# Substitutions in a minibinder against LSm6

An arginine on a β-strand stands out at this site on U6 snRNA-associated Sm-like protein LSm6, placing a positive charge beside a patch of aromatic and aliphatic side chains. All structures and effects below come from computer prediction, and real binding may differ.

Target sequence: MAEQEAAPAAPIGSPSDFLKNTVGQLVSVRLNSGVDYRGILSCLDAYLNIAMEQTEEVVNGQVRNRYGDSFIRGNNVLYISKVTTS

Starting 93-residue binder: DEFLKEVPEEFVDELDRMYLVHPGFISRREFFALVNVLLRFEKGESEEKIKELLREAGFSEEEVEDIFRFGKFMYERMPPAFRRRLRRIARSQ

In silico complex, binder last:
């Protein structure tokens, strides 16, 4: 762990590392409720607060709702994953 | 609770559309608190003052920190059109 630079990293799952590789990409955000939100990741902070664009609520593989610009509380987030395109 | 009662309902509804919340994850009371945090940021109030007002409204320390962090995250990133509406509301208070 010798490469911390200008700003200290947050805990495991550091937003700095994730942001460098994921901002602008399609992601899926799983909430503690078990519901998924899919959209273009705009920003993420150390507390997993998320800004997304073109956000869709997905349940059982089906879109249930669509939103424009959306904000998700980090307190509700279970995990974030990239959506792999073919 | 005076902190919460001056929140325009239509602005709360607009925020709800932008805000991915399901019944059971965030209360209407927390939405009103979030809107108040945004309004007070727009009025230039300090972090310390905003957190104290949240405590006085009866939020736990965990709730205060979470609502404040999220409010700050949103305030720094909200679309210009939404900020203009927020500013108009803050000015009318």
């Amino acid at each position: 762990m010798a490469e911390q630079e200008a700003a200290p990293a947050a805990p495991i799952g550091s937003p700095s590392d994730f942001l460098k590789n994921t901002v602008g990409q399609l992601v899926s955000v799983r909430l503690n409720s078990g519901v998924d939100y899919r959209g273009i990741l705009s920003c993420l902070d150390a507390y997993l607060n998320i800004a997304m664009e073109q956000t869709e609520e997905v349940v059982n593989g089906q879109v249930r709702n669509r939103y424009g610009d959306s904000f998700i509380r980090g307190n509700n987030v279970l995990y974030i994953s990239k959506v792999t395109t073919s | 609770d005076e902190f919460l009662k001056e929140v325009p309902e239509e602005f709360v509804d607009e925020l709800d559309r932008m805000y991915l919340v399901h019944p059971g994850f965030i209360s209407r009371r927390e939405f009103f608190a979030l809107v108040n945090v945004l309004l007070r940021f727009e009025k230039g109030e300090s972090e310390e003052k905003i957190k104290e007002l949240l405590r006085e409204a009866g939020f736990s320390e965990e709730e205060v920190e979470d609502i404040f962090r999220f409010g700050k995250f949103m305030y720094e990133r909200m679309p210009p059109a939404f900020r203009r509406r927020l500013r108009r509301i803050a000015r009318s208070q």

Initially, that arginine, target R73, forms salt bridges with binder E30 and D66. The binder's fourth helix lays F70, F73 and M74 against target F71, while L20, in the loop after helix 1, hydrogen-bonds to it backbone to backbone. Each variant is made from and compared with the template, the best design so far.

## R17L + H22N + F25I + E30M

Q: What does R17L + H22N + F25I + E30M do?

A: Predicted affinity falls, so the template stays. Binder N22 loses the histidine's hydrogen bond to target Y37, and M30 touches target R73 without a salt bridge. Binder residue 25 moves from target N76 to L31 and Y37, while position 17 had little contact to lose. The missing polar bonds may explain the decline.

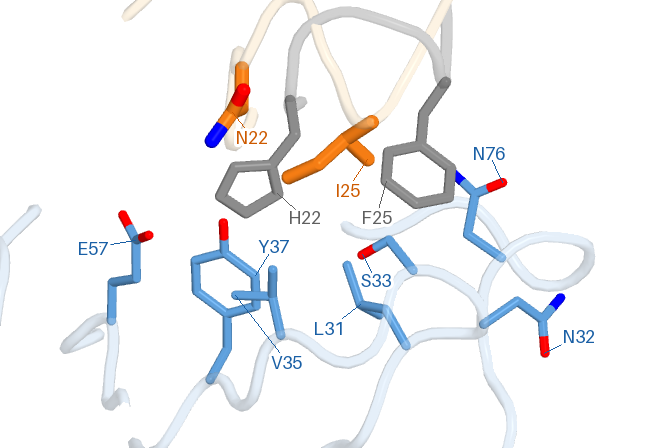
H22N and F25I near target L31, Y37 and N76, with old side chains gray, new ones orange and target residues blue. Throughout, dashed lines are the polar contacts of just the one model drawn; only those that persist from model to model count as bonds in the text.

## M18Q + L20H + F73R + M74L

Q: How does M18Q + L20H + F73R + M74L fare?

A: It is predicted to be severely damaging, and no reliable complex emerges. All the replaced residues met target F71, and binder F73 also covered the patch around target L44, I50 and A51. Arginine probably suits that largely nonpolar surface poorly, though its effect is not isolated.

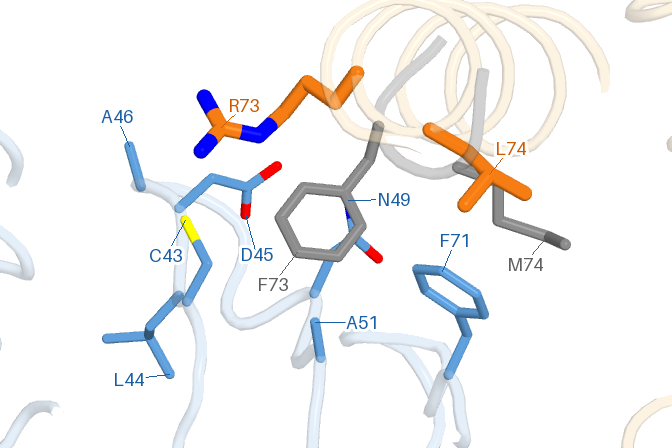
F73R and M74L, overlaid on the template's pose, near target C43, A51 and F71.

## R69D + F70Q

Q: What follows from R69D + F70Q in helix 4?

A: The predicted effect is strongly negative, leaving the binder's placement uncertain. Binder R69 lay against target Y47, and F70 against target N49, F71, I72 and R73. Polar glutamine is probably a poor replacement for that broad ring.

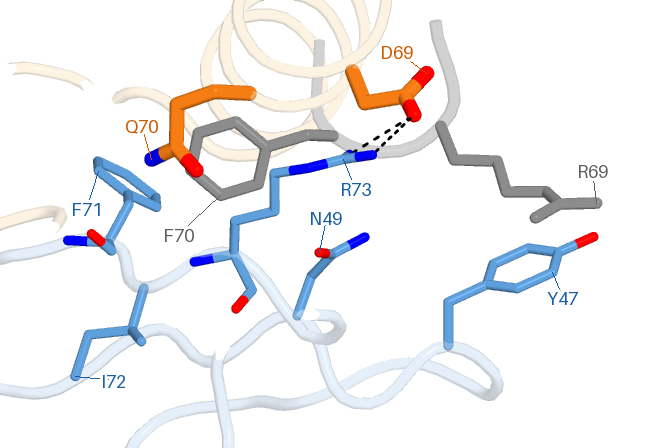
F70Q and R69D with target Y47, N49, F71 and R73.

## L20G + R69A

Q: What happens with L20G + R69A?

A: This pair is expected to hurt. Binder A69 still reaches target Y47, but G20 only grazes target Y37 and Y67 and loses the backbone bond to F71. Glycine may leave the loop too loose to hold that pairing.

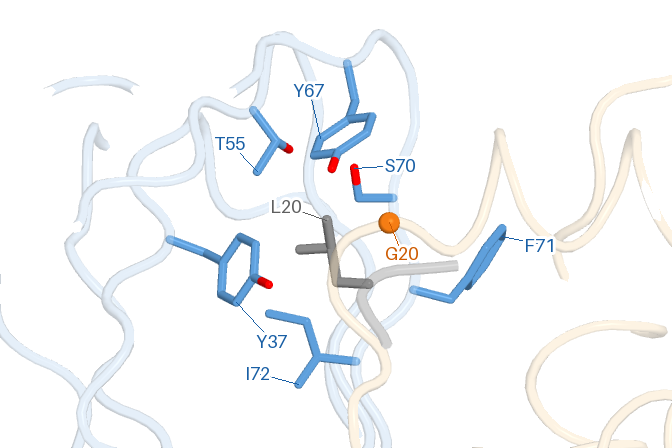
L20G beside target Y37, Y67, S70 and F71.

## R17E + L20G + E30D + F70K

Q: How does R17E + L20G + E30D + F70K compare?

A: Predicted affinity falls sharply, with no dependable binding geometry. Besides removing the loop leucine, the variant shortens an acid paired with target R73 and puts lysine near that arginine. Lost packing and charge repulsion could both contribute.

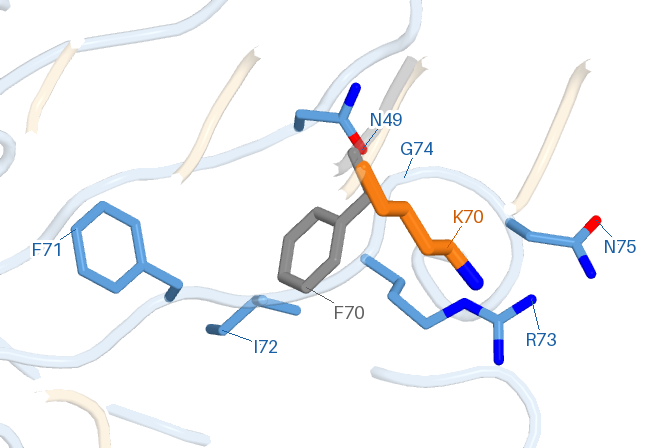
F70K, overlaid on the template's pose, near target N49, F71 and R73.

## M18L + D66E

Q: What is the effect of M18L + D66E?

A: It is predicted to be advantageous, and this variant becomes the template. Binder E66 keeps the salt bridge to target R73 and also reaches N75, plausibly through its extra methylene. In helix 1, L18 gives up methionine's contact with target F71 and just brushes D69. Either substitution could be responsible.

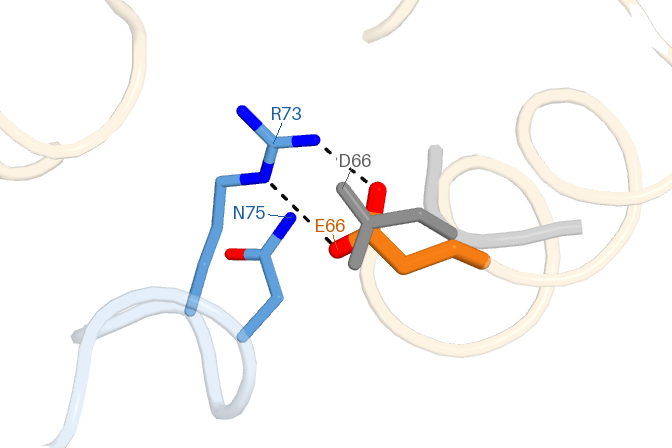
D66E with target R73 and N75.

## Y19I + F73V

Q: Where does Y19I + F73V lead?

A: It is expected to hurt badly, and the binder cannot be placed with confidence. Binder Y19 only skimmed target D69, whereas F73 spanned target C43 to D45, N49 to A51, and F71. Valine is nonpolar but probably too small to cover that surface.

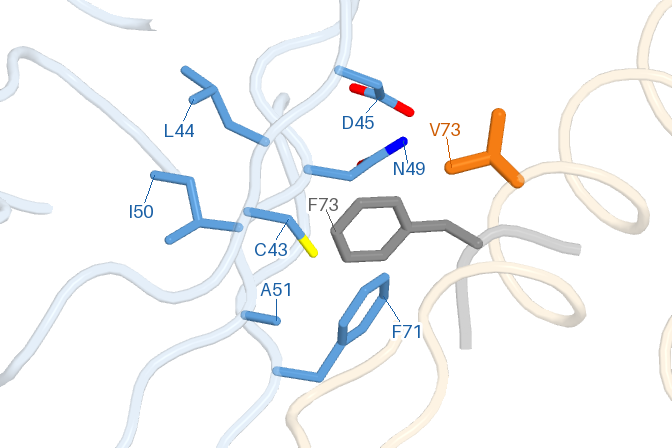
F73V with target C43, L44, I50, A51 and F71.

## L18A + Y19R + I67F + F70W

Q: What comes of L18A + Y19R + I67F + F70W?

A: Predicted affinity falls steeply. Binder W70 retains target N49 and R73 but loses F71 and I72, suggesting that the larger ring fits poorly. Binder R19 gains contact with target Y67, while A18 and F67 make only glancing contact.

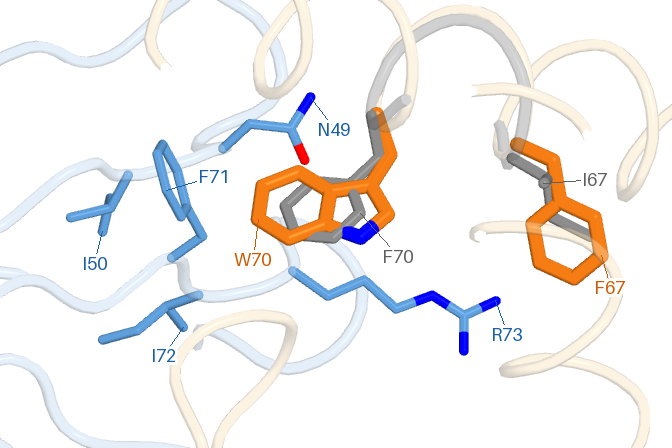
F70W and I67F near target N49, F71, I72 and R73.

## L18F + E66F

Q: How does the binder respond to L18F + E66F?

A: The predicted effect is heavily negative, with no trustworthy complex. Phenylalanine at binder position 66 cannot form glutamate's salt bridge to target R73, and extra bulk at 18 may also disturb the neighbouring loop.

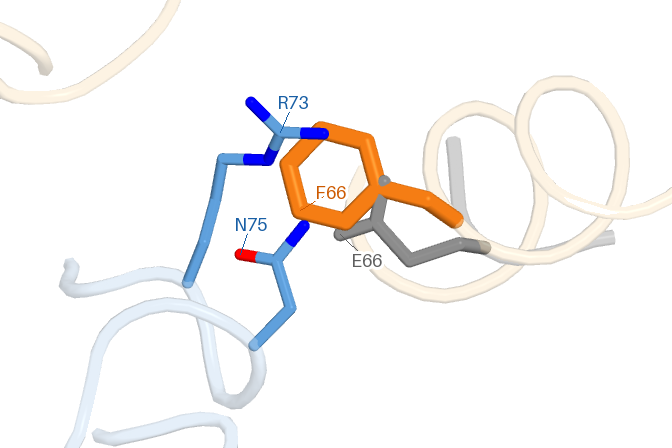
E66F, overlaid on the template's pose, beside target R73 and N75.

## F70K + M74F

Q: What about F70K + M74F?

A: This is predicted to be highly damaging, and the docking becomes uncertain. Binder F70 and M74 both rested against target F71. A new ring at 74 apparently cannot make up for exchanging the ring at 70 for a positive charge near target R73.

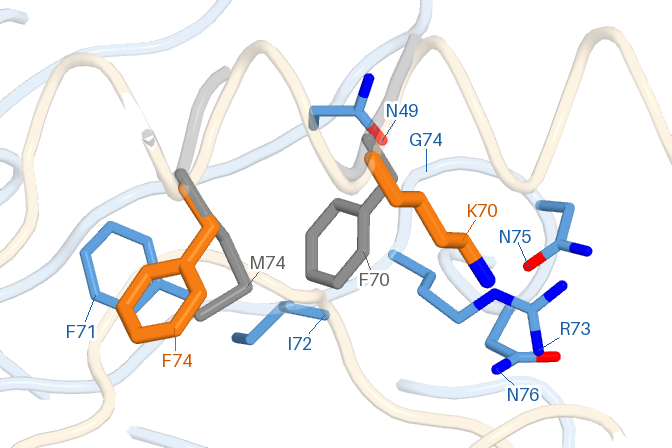
F70K and M74F, overlaid on the template's pose, near target F71, I72 and R73.

## L20I + V21G + I26S + E45Y

Q: What does L20I + V21G + I26S + E45Y do?

A: Predicted affinity rises, and all four substitutions enter the template. Binder I20 keeps leucine's contact with target Y67 and backbone bond to F71, adding target Y37, S70 and I72. The backbone of G21 hydrogen-bonds to target Y37 and N76, perhaps because glycine allows a turn that valine resists.

Nearby, binder L18 gains a backbone bond to target F71 and Y19 settles against target R73, although H22 leaves target Y37. Binder S26 and Y45 make no lasting contact, so positions 20 and 21 are the likelier, though unproven, source of the gain.

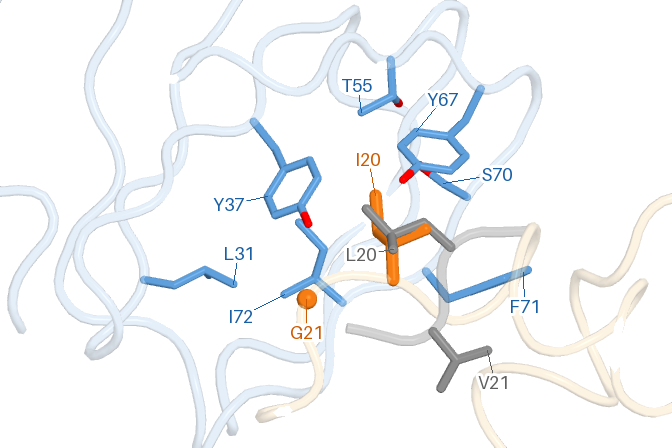
L20I and V21G, with the old binder overlaid on the new pose, near target Y37, Y67, S70 and I72.

## H22M + K72R

Q: How does H22M + K72R fare?

A: It is expected to hurt. Binder residue 22 only brushes target N76 in either form, and binder residue 72 has no stable contact. The contacts do not explain the loss.

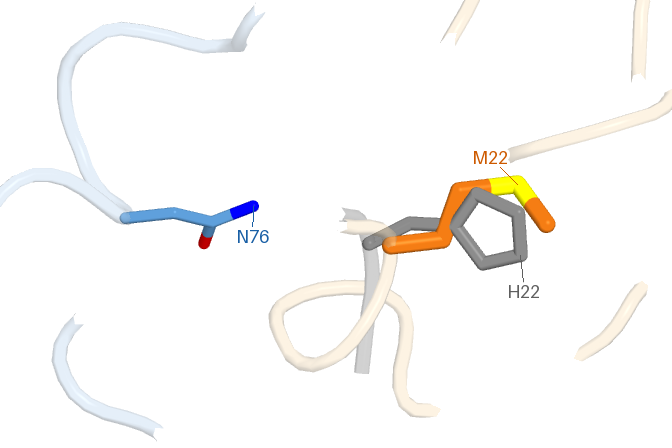
H22M beside target N76.

## Y19M + K49R

Q: What follows from Y19M + K49R?

A: The predicted effect is negative. Binder M19 loses tyrosine's hydrogen bond and packing with target R73, and E66 also fits less closely against that arginine. Binder residue 49, in helix 3, makes no persistent contact before or after.

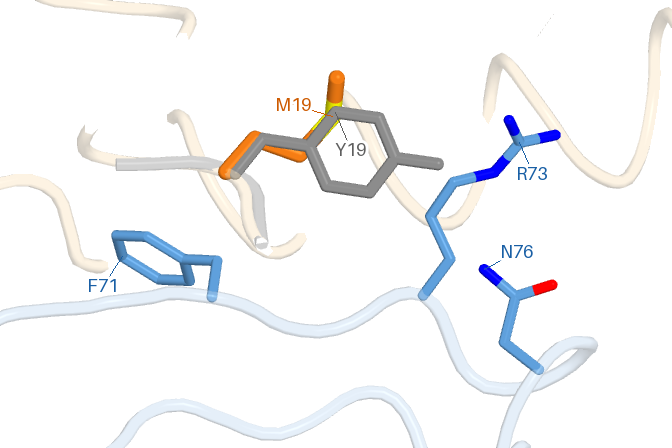
Y19M with target F71, R73 and N76.

## L15M + Y19M

Q: And what of L15M + Y19M?

A: It is predicted to be tolerated, with little change, and the template stays. Binder M19 again gives up the hydrogen bond to target R73, while M15 sits off the interface. That bond therefore seems dispensable here, and the accompanying substitutions may account for the difference between the two Y19M variants.

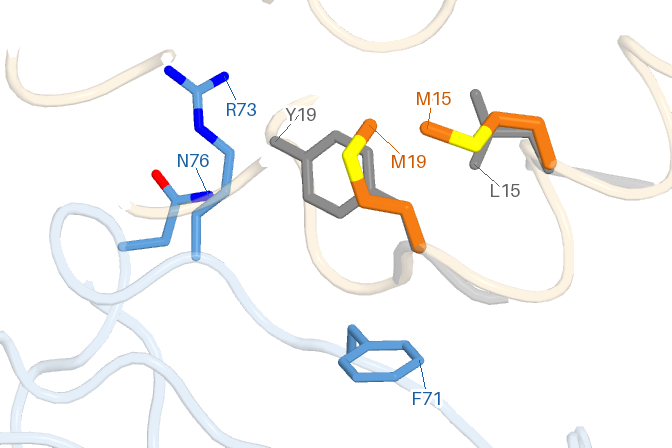
Y19M and L15M with target F71, R73 and N76.

## F31V + L38A

Q: What happens with F31V + L38A in helix 2?

A: Predicted affinity falls. Neither position holds a target contact, yet the binder's loop loses its backbone bonds from I20 to target F71 and from G21 to target N76, along with Y19's packing against target R73. Smaller side chains may weaken the fold supporting the loop.

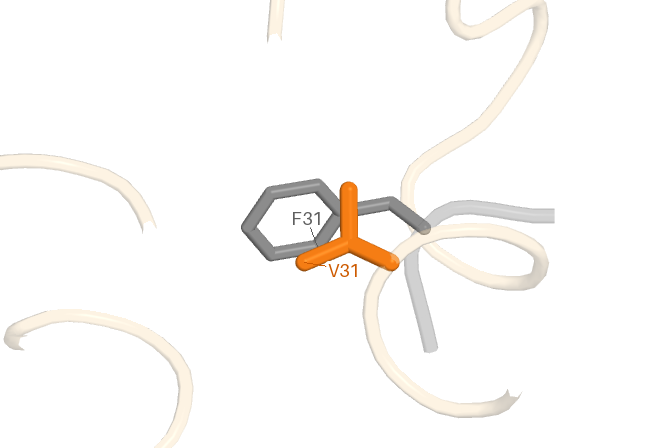
F31V, with no target residue near enough to draw.

## E66D + F70E

Q: How does E66D + F70E compare?

A: It is predicted to be very damaging. Binder E70 forms a salt bridge with target R73 but abandons N49, F71 and I72, and D66 loses its hold on the target. Aspartate did reach R73 in the starting design, which points to the missing ring as the likelier cause.

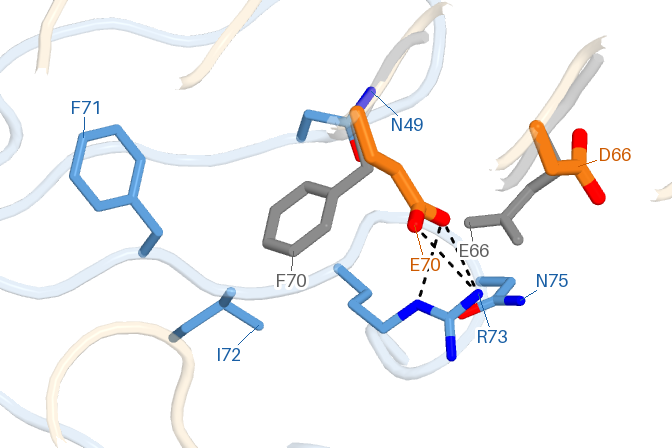
F70E and E66D near target N49, F71, R73 and N75.

## Y19N + I67T + F73D + R77Q

Q: What is the effect of Y19N + I67T + F73D + R77Q?

A: Predicted affinity falls greatly, and no convincing arrangement is found. Binder Y19 and, faintly, I67 touched target R73, while R77 lay against target C43 and F71. Aspartate at binder position 73 removes a broad nonpolar contact and may also repel target D45.

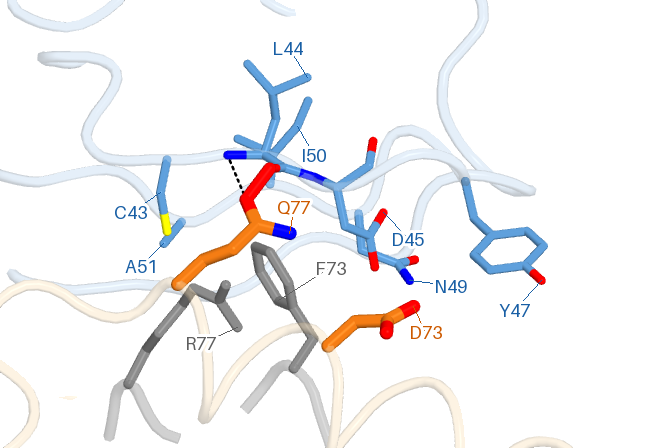
F73D and R77Q near target C43, D45, I50 and A51.

## The final design and the target's preferences

The best design carries M18L + L20I + V21G + I26S + E45Y + D66E, and its predicted binding is far better than that of the start.

Final sequence: DEFLKEVPEEFVDELDRLYIGHPGFSSRREFFALVNVLLRFEKGYSEEKIKELLREAGFSEEEVEEIFRFGKFMYERMPPAFRRRLRRIARSQ

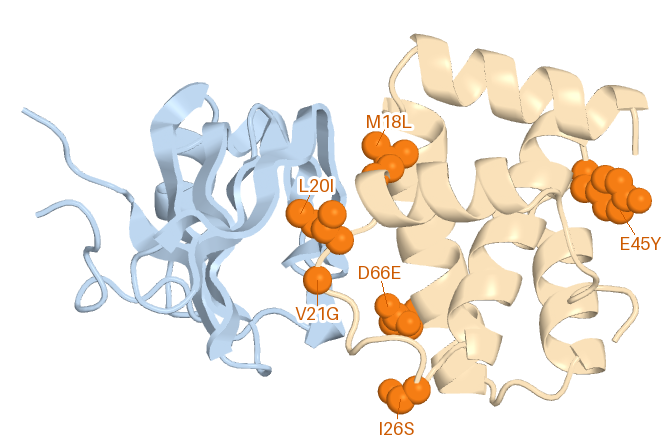
The final complex, with the target pale blue, the binder pale orange and side chains that differ from the start as orange spheres.

The predictions favor phenylalanine at binder positions 70 and 73, covering the strand surface around target F71. Every variant that replaces either fares much worse, although always alongside other substitutions. Binder R69, M74 and R77 border this patch, and the acids E30 and E66 pair with target R73.

They also favor a binder segment that hydrogen-bonds through its backbone, with L18 and branched, nonpolar I20 alongside target F71, and glycine at 21 reaching target Y37 and N76. Bulky F31 and L38 appear to support it from within the binder. The predictions argue against glycine at 20, nonpolar replacements for the two acids, and trading either central phenylalanine for a polar, charged or differently sized side chain, even when a new salt bridge results.